Sequence changes at the interface between a nanobody and a Bacteroidota META domain-containing protein

The target was a META domain-containing protein from Bacteroidota, and the sequence used may represent only one domain of it. The binder was a nanobody of 119 residues. All structures and binding outcomes described here were computed by a predictive model; none was measured in an experiment. Residues are numbered sequentially along each chain, not by an antibody scheme.

Target sequence: MKTPFLIVVLVLFTLNGCNTANNADDIEGYYTGTFQRGEIISNVTLNLNGKNFSGESDIAKFPAICNGNFTILNDMVTFDNLCPWTAEFDWSLILSNEWHFTIDYNKLTLTNSIGDIYILTK

Starting nanobody sequence: QVQLVESGGGLVQPGGSLRLSCAASGFTISEADMYWVRQAPGKGPEWLSHMSGLGGITKYTDSVKGRFTISRDNAKNTLYLQMNSLKPDDTAVYYCVAFPYRHPGESYWGQGTQVTVSS

The predicted pose of the binder on its target:
């Protein structure tokens, strides 16, 4: 596993009389689901509304979601976490930086370059 | 093989400055999330500063904001921490930490460099 999980070449989809999925408006919503790093799974909530996110985890700081802003470019979402970054916990667990996303109906999946996964349903 | 080598620590008087360097090999520094973490005797690790690989986003914990500055030189594949207005409470071993995008699920730590702030 040597290559970043970034290889999403632009794929053009033809419309068949349905609205296009995978745009900014389709990502919005109040989600519940899981975060996973390795074998450890936590239950999480994630609200995506306008350009803002907020959320919680049932395992403290695993992940640390809190709140901030997000932006979308193609199939990537970037989180700018605006909560205080306190020194006493692992900062790689903060919801921040770039995540690849996919949407299938009401299911949102986020993956990042270090192998973390959110599986979320609204 | 990923390797991080910190340098630039030493003994300095309160109010002084030091610049730490972290020379990286085995990955491109702009393709990694990078952190400075310190550990003082008898204390847990303190995460001080972050620089993201792609966006160059920087973050600082409150106790070092305005005194410490993270930066990188991509041509030298090196991360820096400029430390100003040093206090005795800054005495610790300072570690460079990398999460390279080509090595998902793994963090890499250097051996650390000692900073001692004392009269």

In the starting model, the nanobody sat across a target surface rich in tryptophan. In CDR1, binder Asp33 hydrogen-bonded to target Asn97, and Tyr35 lay against target Trp91. In CDR2, His50 contacted target Trp85 and Trp91 and hydrogen-bonded to Asn97, while Lys59 formed a salt bridge with target Asp80, hydrogen-bonded to the backbone of Asn81 and rested on Trp85. The framework contributed Glu46, Trp47 and Thr61, grouped around target Ala87 and its neighbours. In CDR3, Phe99 touched target Ser92 and Ile114, Tyr101 touched Ser113, Pro104 touched Ile114, and Gly105 paired with Ile114, backbone to backbone. Each mutant below was compared with the best design up to that point, called the parent.

1. The first mutant carried tryptophan in place of Asp33 and serine in place of Arg102. Asp33, in CDR1, hydrogen-bonded to target Asn97, whereas Arg102, in CDR3, had no steady target contact. Our model estimated that this pair of mutations greatly diminished binding, and the parent was retained. The mutant could not be placed reliably on the target, so its new contacts could not be read. Tryptophan lacks the carboxylate of aspartate, which may have mattered beside Asn97, although the two mutations were not separated.

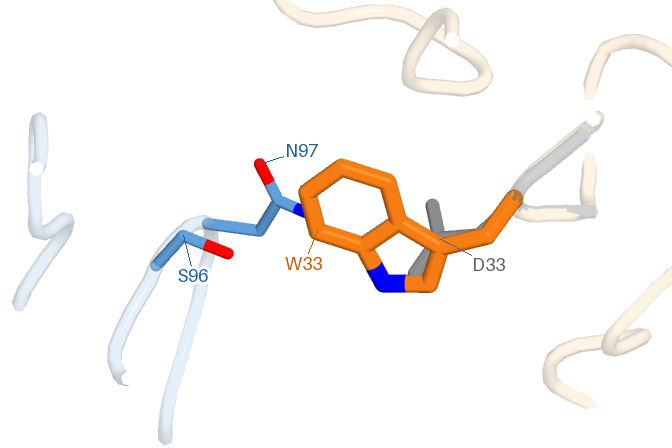
Tryptophan in place of Asp33, laid onto the earlier design's pose near target Ser96 and Asn97, with the old side chain in gray, the new one in orange and the target's residues in blue. Here and below, any dashes link polar atoms that lie close in one sampled model; the discussion ignores those that don't recur across predictions.

2. The second mutant combined tyrosine in place of Asp33 with arginine in place of Lys59. Asp33 again supplied the hydrogen bond to target Asn97; Lys59, in CDR2, held the salt bridge with Asp80, bonded to the backbone of Asn81 and lay against Trp85. One would expect this variant, compared with the parent, to bind the target much more weakly, and the parent was kept. No dependable arrangement was predicted. Arginine preserves the positive charge, so charge alone does not account for the result; loss of the Asp33 carboxylate may have contributed.

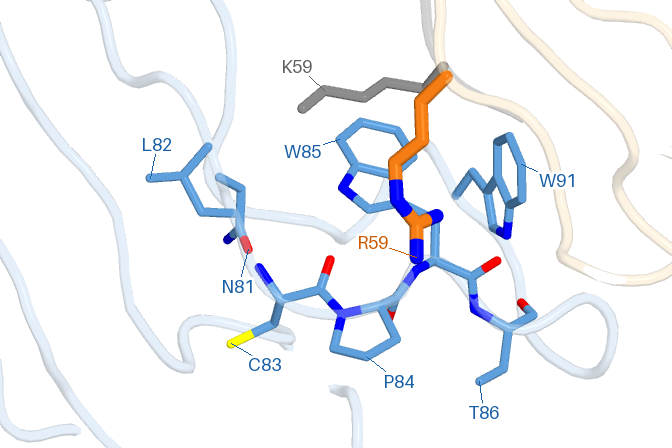
Arginine in place of Lys59, laid onto the earlier design's pose, with target Asn81, Trp85 and Trp91 among the residues drawn.

3. The next mutant had leucine in place of Ile57 and tyrosine in place of His103. Ile57, in CDR2, only grazed target Asn97, and His103, in CDR3, had no lasting contact. With these two mutations, the binder was expected to bind more tightly, and the mutant became the parent. Leu57 made light contacts with target Thr78, Asn97 and Glu98, while Tyr103 remained without a steady partner. The slightly broader reach of leucine may have helped, but such faint contacts explain the gain only in part.

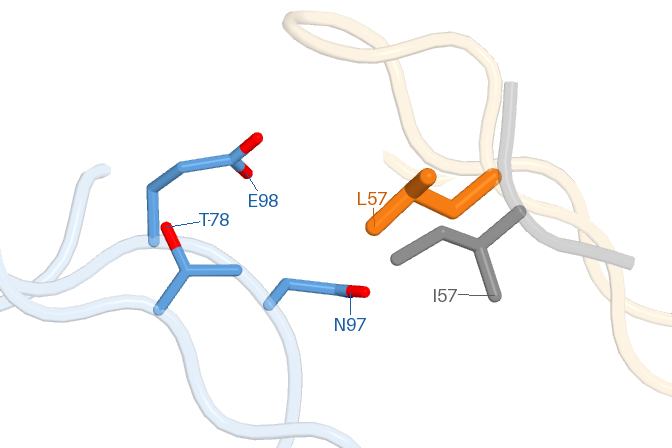
Leucine in place of Ile57, with target Thr78, Asn97 and Glu98.

4. Three mutations were then made together: isoleucine in place of Asp33, isoleucine in place of Phe99 and arginine in place of Tyr101. In this parent, Asp33 lightly touched target Asn97 and Ile114, Phe99 lay against Ser92 and Ile114, and Tyr101 covered Ser113 and Ile114. When these changes were made, predicted binding to the target went down sharply, and the parent stood. The model gave no trustworthy position for the mutant. Two aromatic rings had been removed from the area around Ile114, a plausible reason, though the triple change hides the share of each mutation.

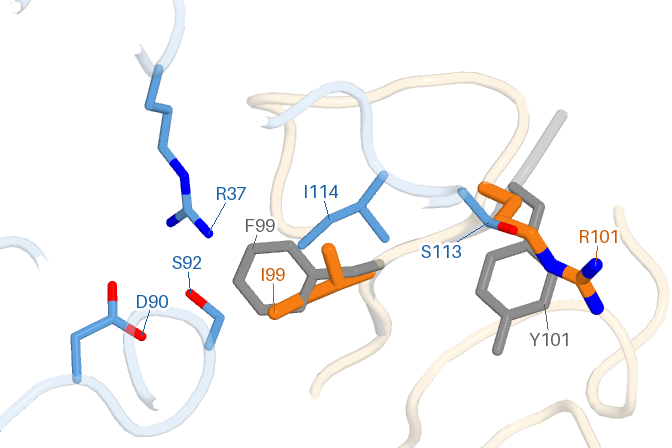
Isoleucine in place of Phe99 and arginine in place of Tyr101, laid onto the earlier design's pose near target Arg37, Asp90, Ser92, Ser113 and Ile114.

5. This mutant carried phenylalanine in place of Tyr101 and lysine in place of Ser107, both in CDR3. Tyr101 lay against target Ser113 and Ile114; Ser107 had no steady contact. Our model estimated that the two mutations together boosted binding, and the mutant was adopted as the parent. Phe101 kept both of the tyrosine's contacts, and Lys107 formed a salt bridge with target Asp90. That new pairing of opposite charges is the likelier source of the improvement, although neither mutation was tested alone.

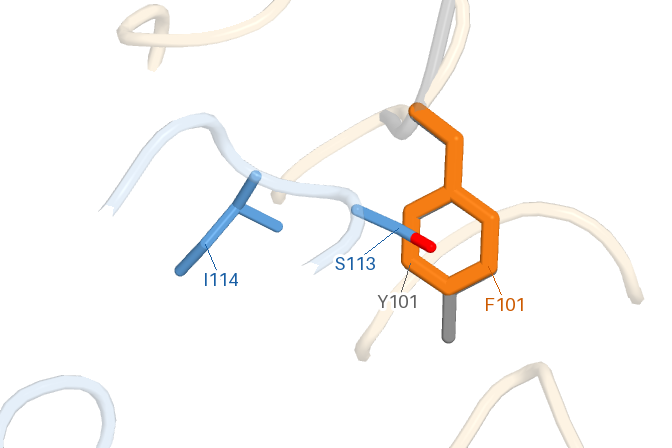
Phenylalanine in place of Tyr101, with target Ser113 and Ile114.

6. Two CDR2 mutations followed: alanine in place of Ser52 and tyrosine in place of Lys59. Ser52 only brushed target Asn97 and Glu98, while Lys59 held its salt bridge with Asp80, its hydrogen bond to the backbone of Asn81 and its contact with Trp85. One would expect this variant to bind the target far more weakly than the parent, which was therefore retained. Ala52 rested on Asn97. Tyr59 hydrogen-bonded to the backbone of Cys83 and lay against Trp85 and Trp91, but binder His50 lost its contact with Trp85. Neutral tyrosine cannot form a salt bridge with Asp80, which probably contributed to the loss.

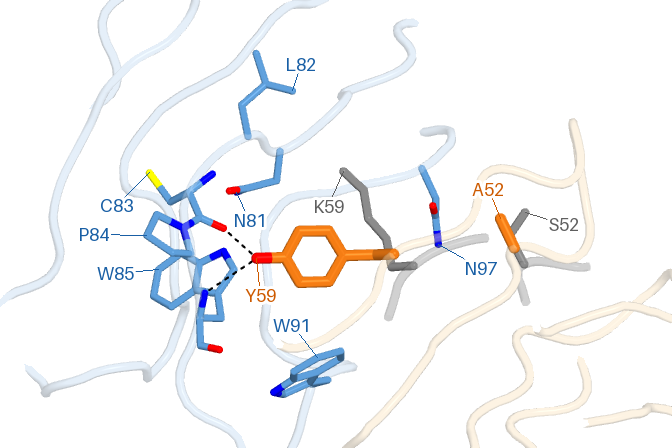
Tyrosine in place of Lys59 and alanine in place of Ser52, with target Asn81, Cys83, Trp85, Trp91 and Asn97 among the residues drawn.

7. The following mutant had phenylalanine in place of Tyr35 and phenylalanine in place of Leu54. Tyr35, in CDR1, contacted target Trp91 and Ser92; Leu54, in CDR2, lay against Glu98. With both mutations, the binder was expected to bind much less tightly, and the parent was kept. Phe35 retained the contacts with Trp91 and Ser92, while Phe54 only skimmed Glu98 and Ser113. Phe35 lacks the tyrosine hydroxyl, which may have played a part, but the modelled contacts do not explain so large a drop.

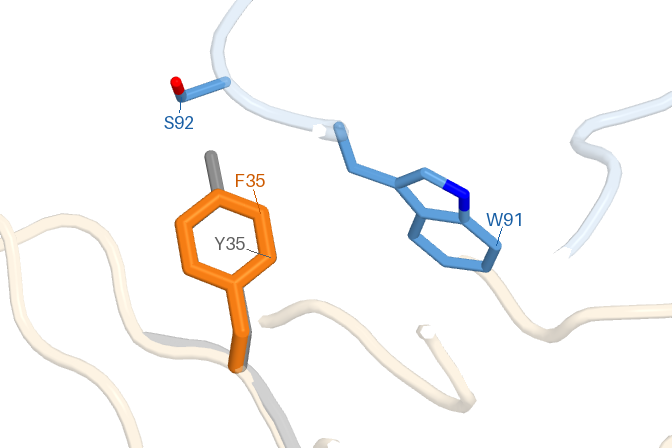
Phenylalanine in place of Tyr35, with target Trp91 and Ser92.

8. Next came tryptophan in place of Tyr35, isoleucine in place of Leu54 and glutamine in place of Phe99. The original residues contacted, respectively, target Trp91 and Ser92, target Glu98, and target Ser92 and Ile114. When the three were changed, predicted binding fell steeply, and the parent remained. The mutant's placement was too uncertain for contacts to be assigned. Glutamine removes the aromatic ring that had covered Ile114, a possible cause among three.

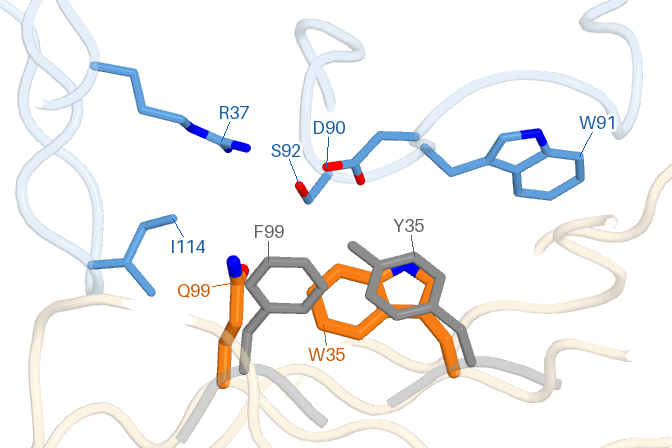
Glutamine in place of Phe99 and tryptophan in place of Tyr35, with target Arg37, Asp90, Trp91, Ser92 and Ile114.

9. This mutant combined glycine in place of Leu54, lysine in place of Thr58 and tyrosine in place of Phe99. Leu54 lay against target Glu98, Thr58 had no steady contact, and Phe99 rested on Ser92 and Ile114. Our model estimated that the combination boosted binding, and the mutant became the parent. Tyr99 kept the contacts of phenylalanine and added hydrogen bonds to target Asp90 and Ser92. Gly54 and Lys58 had no steady partners. Elsewhere, Asp33 hydrogen-bonded to Asn97 and Pro104 lay against Ile114. The hydroxyl gained at position 99 offers a reasonable explanation, though not an isolated one.

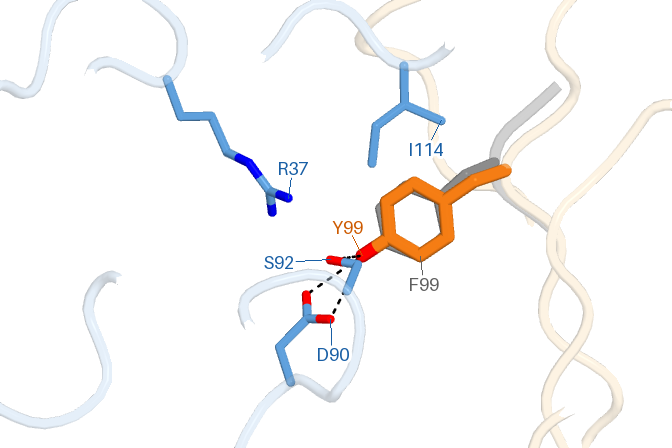
Tyrosine in place of Phe99, with target Arg37, Asp90, Ser92 and Ile114.

10. Three CDR3 positions were altered together, with asparagine in place of Phe101, histidine in place of Pro104 and isoleucine in place of Gly105. Phe101 covered target Ser113 and Ile114, Pro104 touched Ile114, and Gly105 shared a backbone-to-backbone hydrogen bond with Ile114. One would expect this variant to bind the target far more weakly than the parent, which was kept. No reliable binding arrangement emerged. Loss of the aromatic ring at 101 and added bulk at 105 are both possible reasons.

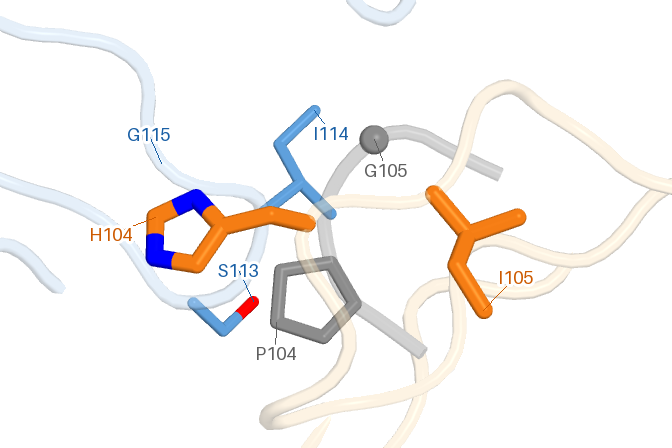
Histidine in place of Pro104 and isoleucine in place of Gly105, with target Ser113, Ile114 and Gly115.

11. The next mutant had tryptophan in place of Tyr35 and phenylalanine in place of Tyr99. Tyr35 contacted target Trp91 and Ser92; Tyr99 hydrogen-bonded to Asp90 and Ser92 and lay against Ser92 and Ile114. With these mutations, the binder was expected to bind much less tightly, and the parent was retained. Trp35 kept the contacts of tyrosine, and Phe99 kept the nonpolar ones but lost both hydrogen bonds. Binder Lys107 also came close to target Arg37, which carries the same charge. The missing hydroxyl at 99 probably contributed, but Trp35 cannot be excluded as a cause.

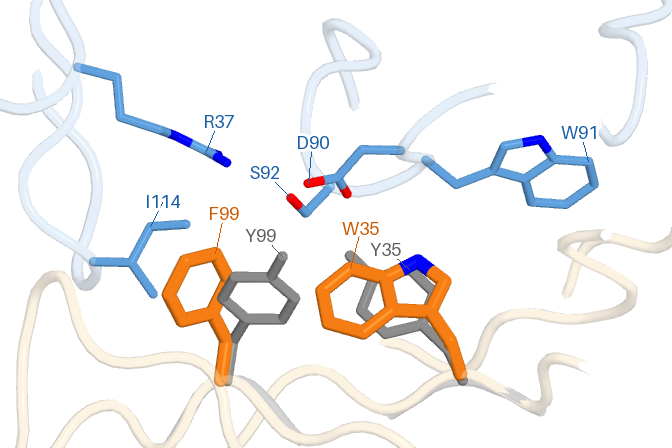
Phenylalanine in place of Tyr99 and tryptophan in place of Tyr35, with target Arg37, Asp90, Trp91, Ser92 and Ile114.

12. Glutamine was then placed at Tyr35 and isoleucine at Leu57. Tyr35 faced target Trp91 and Ser92, and Leu57 now lay firmly against Asp80 and Asn97. When both were replaced, predicted binding dropped heavily, and the parent stood. The mutant had no dependable modelled position. Glutamine has no aromatic ring to set against Trp91, which may be the larger fault, since isoleucine had occupied position 57 in the starting design.

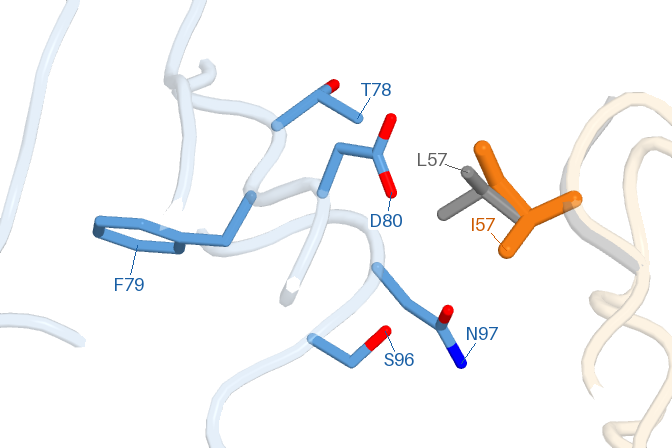
Isoleucine in place of Leu57, laid onto the earlier design's pose, with target Thr78, Asp80 and Asn97 among the residues drawn.

13. This mutant carried histidine in place of Tyr35 and phenylalanine in place of Gly105. Tyr35 contacted target Trp91 and Ser92, and Gly105 paired through its backbone with Ile114. Our model estimated that the two mutations strongly diminished binding, and the parent was kept. The nanobody shifted on the target. His35 touched only Trp91, and Phe105 lay against Arg37 without the backbone bond. Val37, Trp47 and Ser52 gained contacts with Trp91, Trp85 and Asn97, respectively, but Glu46 and Trp47 lost theirs with Ala87. The bulk added at glycine may have forced the shift.

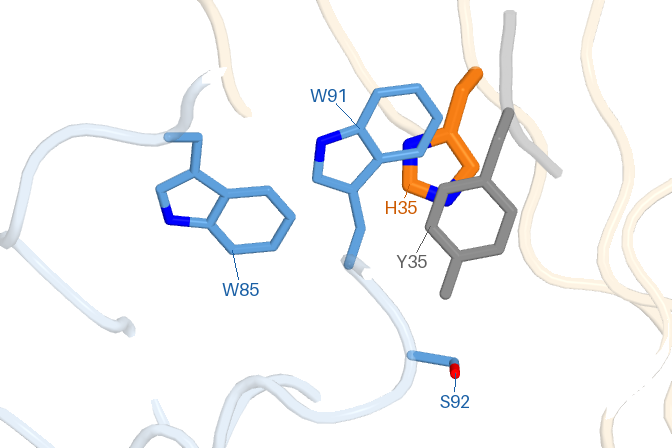
Histidine in place of Tyr35, with target Trp85, Trp91 and Ser92.

14. Tyrosine in place of Asp33, aspartate in place of Phe101 and valine in place of Pro104 were combined next. Asp33 hydrogen-bonded to target Asn97, Phe101 covered Ser113 and Ile114, and Pro104 rested on Ile114. One would expect this variant to bind the target far more weakly than the parent, which remained in place. Its pose was not predicted with any certainty. A charged aspartate is poorly suited to nonpolar Ile114, although the other two mutations may also have contributed.

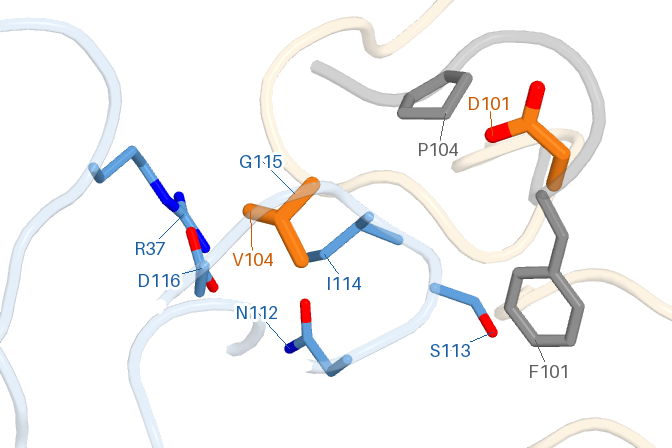
Valine in place of Pro104 and aspartate in place of Phe101, laid onto the earlier design's pose, with target Arg37, Ser113 and Ile114 among the residues drawn.

15. The mutant that followed had serine in place of Tyr35, proline in place of Leu57 and tyrosine in place of Gly105. These positions contacted, in turn, target Trp91 and Ser92, target Asp80 and Asn97, and the backbone of Ile114. With the three mutations, the binder was expected to bind much less tightly, and the parent was retained. The model could not settle the mutant on the surface. Small serine gives up the aromatic contact with Trp91, one likely reason among several.

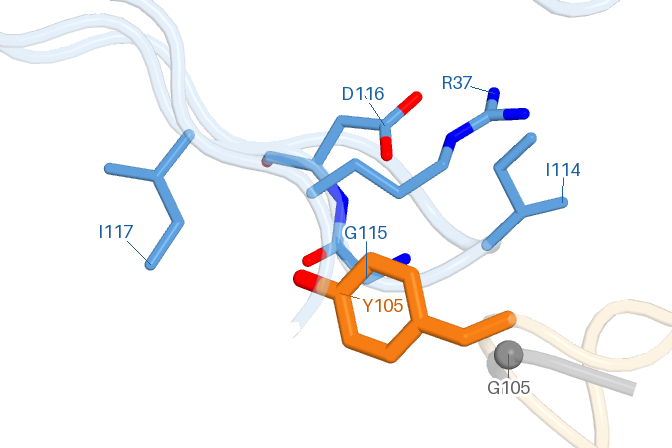
Tyrosine in place of Gly105, laid onto the earlier design's pose, with target Arg37, Ile114 and Gly115 among the residues drawn.

16. Histidine in place of Ser52 and phenylalanine in place of Leu57 were made together in CDR2. Ser52 barely met target Asn97, whereas Leu57 lay against Asp80 and Asn97. When both were introduced, predicted binding went down by a large margin, and the parent was kept. His52 gained contact with Asn97 and a hydrogen bond to Glu98, and Lys59 reached Trp91. Phe57, however, had no steady contact, Asp33 and His50 lost their hydrogen bonds to Asn97, and His50 left Trp85. The larger side chains may have disturbed these neighbours.

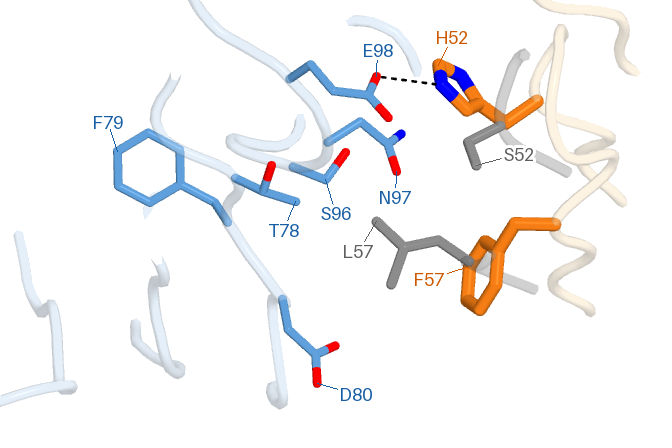
Phenylalanine in place of Leu57 and histidine in place of Ser52, with target Asp80, Asn97 and Glu98 among the residues drawn.

The best design overall was the mutant of paragraph 9, which carried forward the mutations of paragraphs 3 and 5. It was predicted to bind far more strongly than the starting design, with a confidently modelled interface.

Final nanobody sequence: QVQLVESGGGLVQPGGSLRLSCAASGFTISEADMYWVRQAPGKGPEWLSHMSGGGGLKKYTDSVKGRFTISRDNAKNTLYLQMNSLKPDDTAVYYCVAYPFRYPGEKYWGQGTQVTVSS

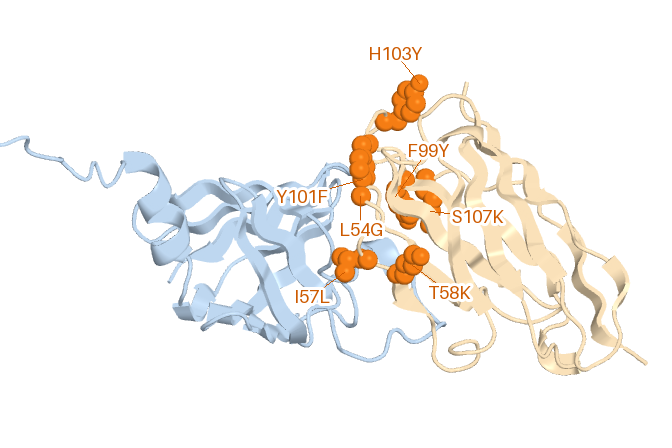
The whole final complex, with the target in pale blue, the binder in pale orange and the side chains that differ from the start as orange spheres.

What this target wants from a binder

The predictions favored an aromatic and polar interface with a few well-placed charges. Around target Trp91, they favored tyrosine at binder position 35: phenylalanine, tryptophan, glutamine, histidine and serine all accompanied large losses, though never alone. Aspartate at 33 suited Asn97, and no replacement tried there was tolerated in combination. Lysine at 59 served Asp80, Asn81 and Trp85 together; neither arginine nor tyrosine proved an adequate substitute in the combinations tried.

In CDR3, position 99 favored an aromatic ring with a hydroxyl, able to cover Ile114 and bond to Asp90 and Ser92. Position 101 favored an aromatic ring; tyrosine and phenylalanine both served, while arginine, asparagine and aspartate appeared only in weakened mutants. Glycine at 105 is best left alone, since every bulkier replacement coincided with a large loss. Proline at 104 also seems worth keeping, on thinner evidence. Lysine at 107 offered a useful positive charge for Asp90.

In CDR2, leucine at 57 was preferred over the alternatives, and a small serine at 52 appeared sufficient. His50 and the framework residues Glu46, Trp47 and Thr61 contributed contacts throughout but were never mutated, so their requirements remain untested. Because every mutant combined changes, these preferences are best read as cautious predictions about positions, not as proven effects of single residues.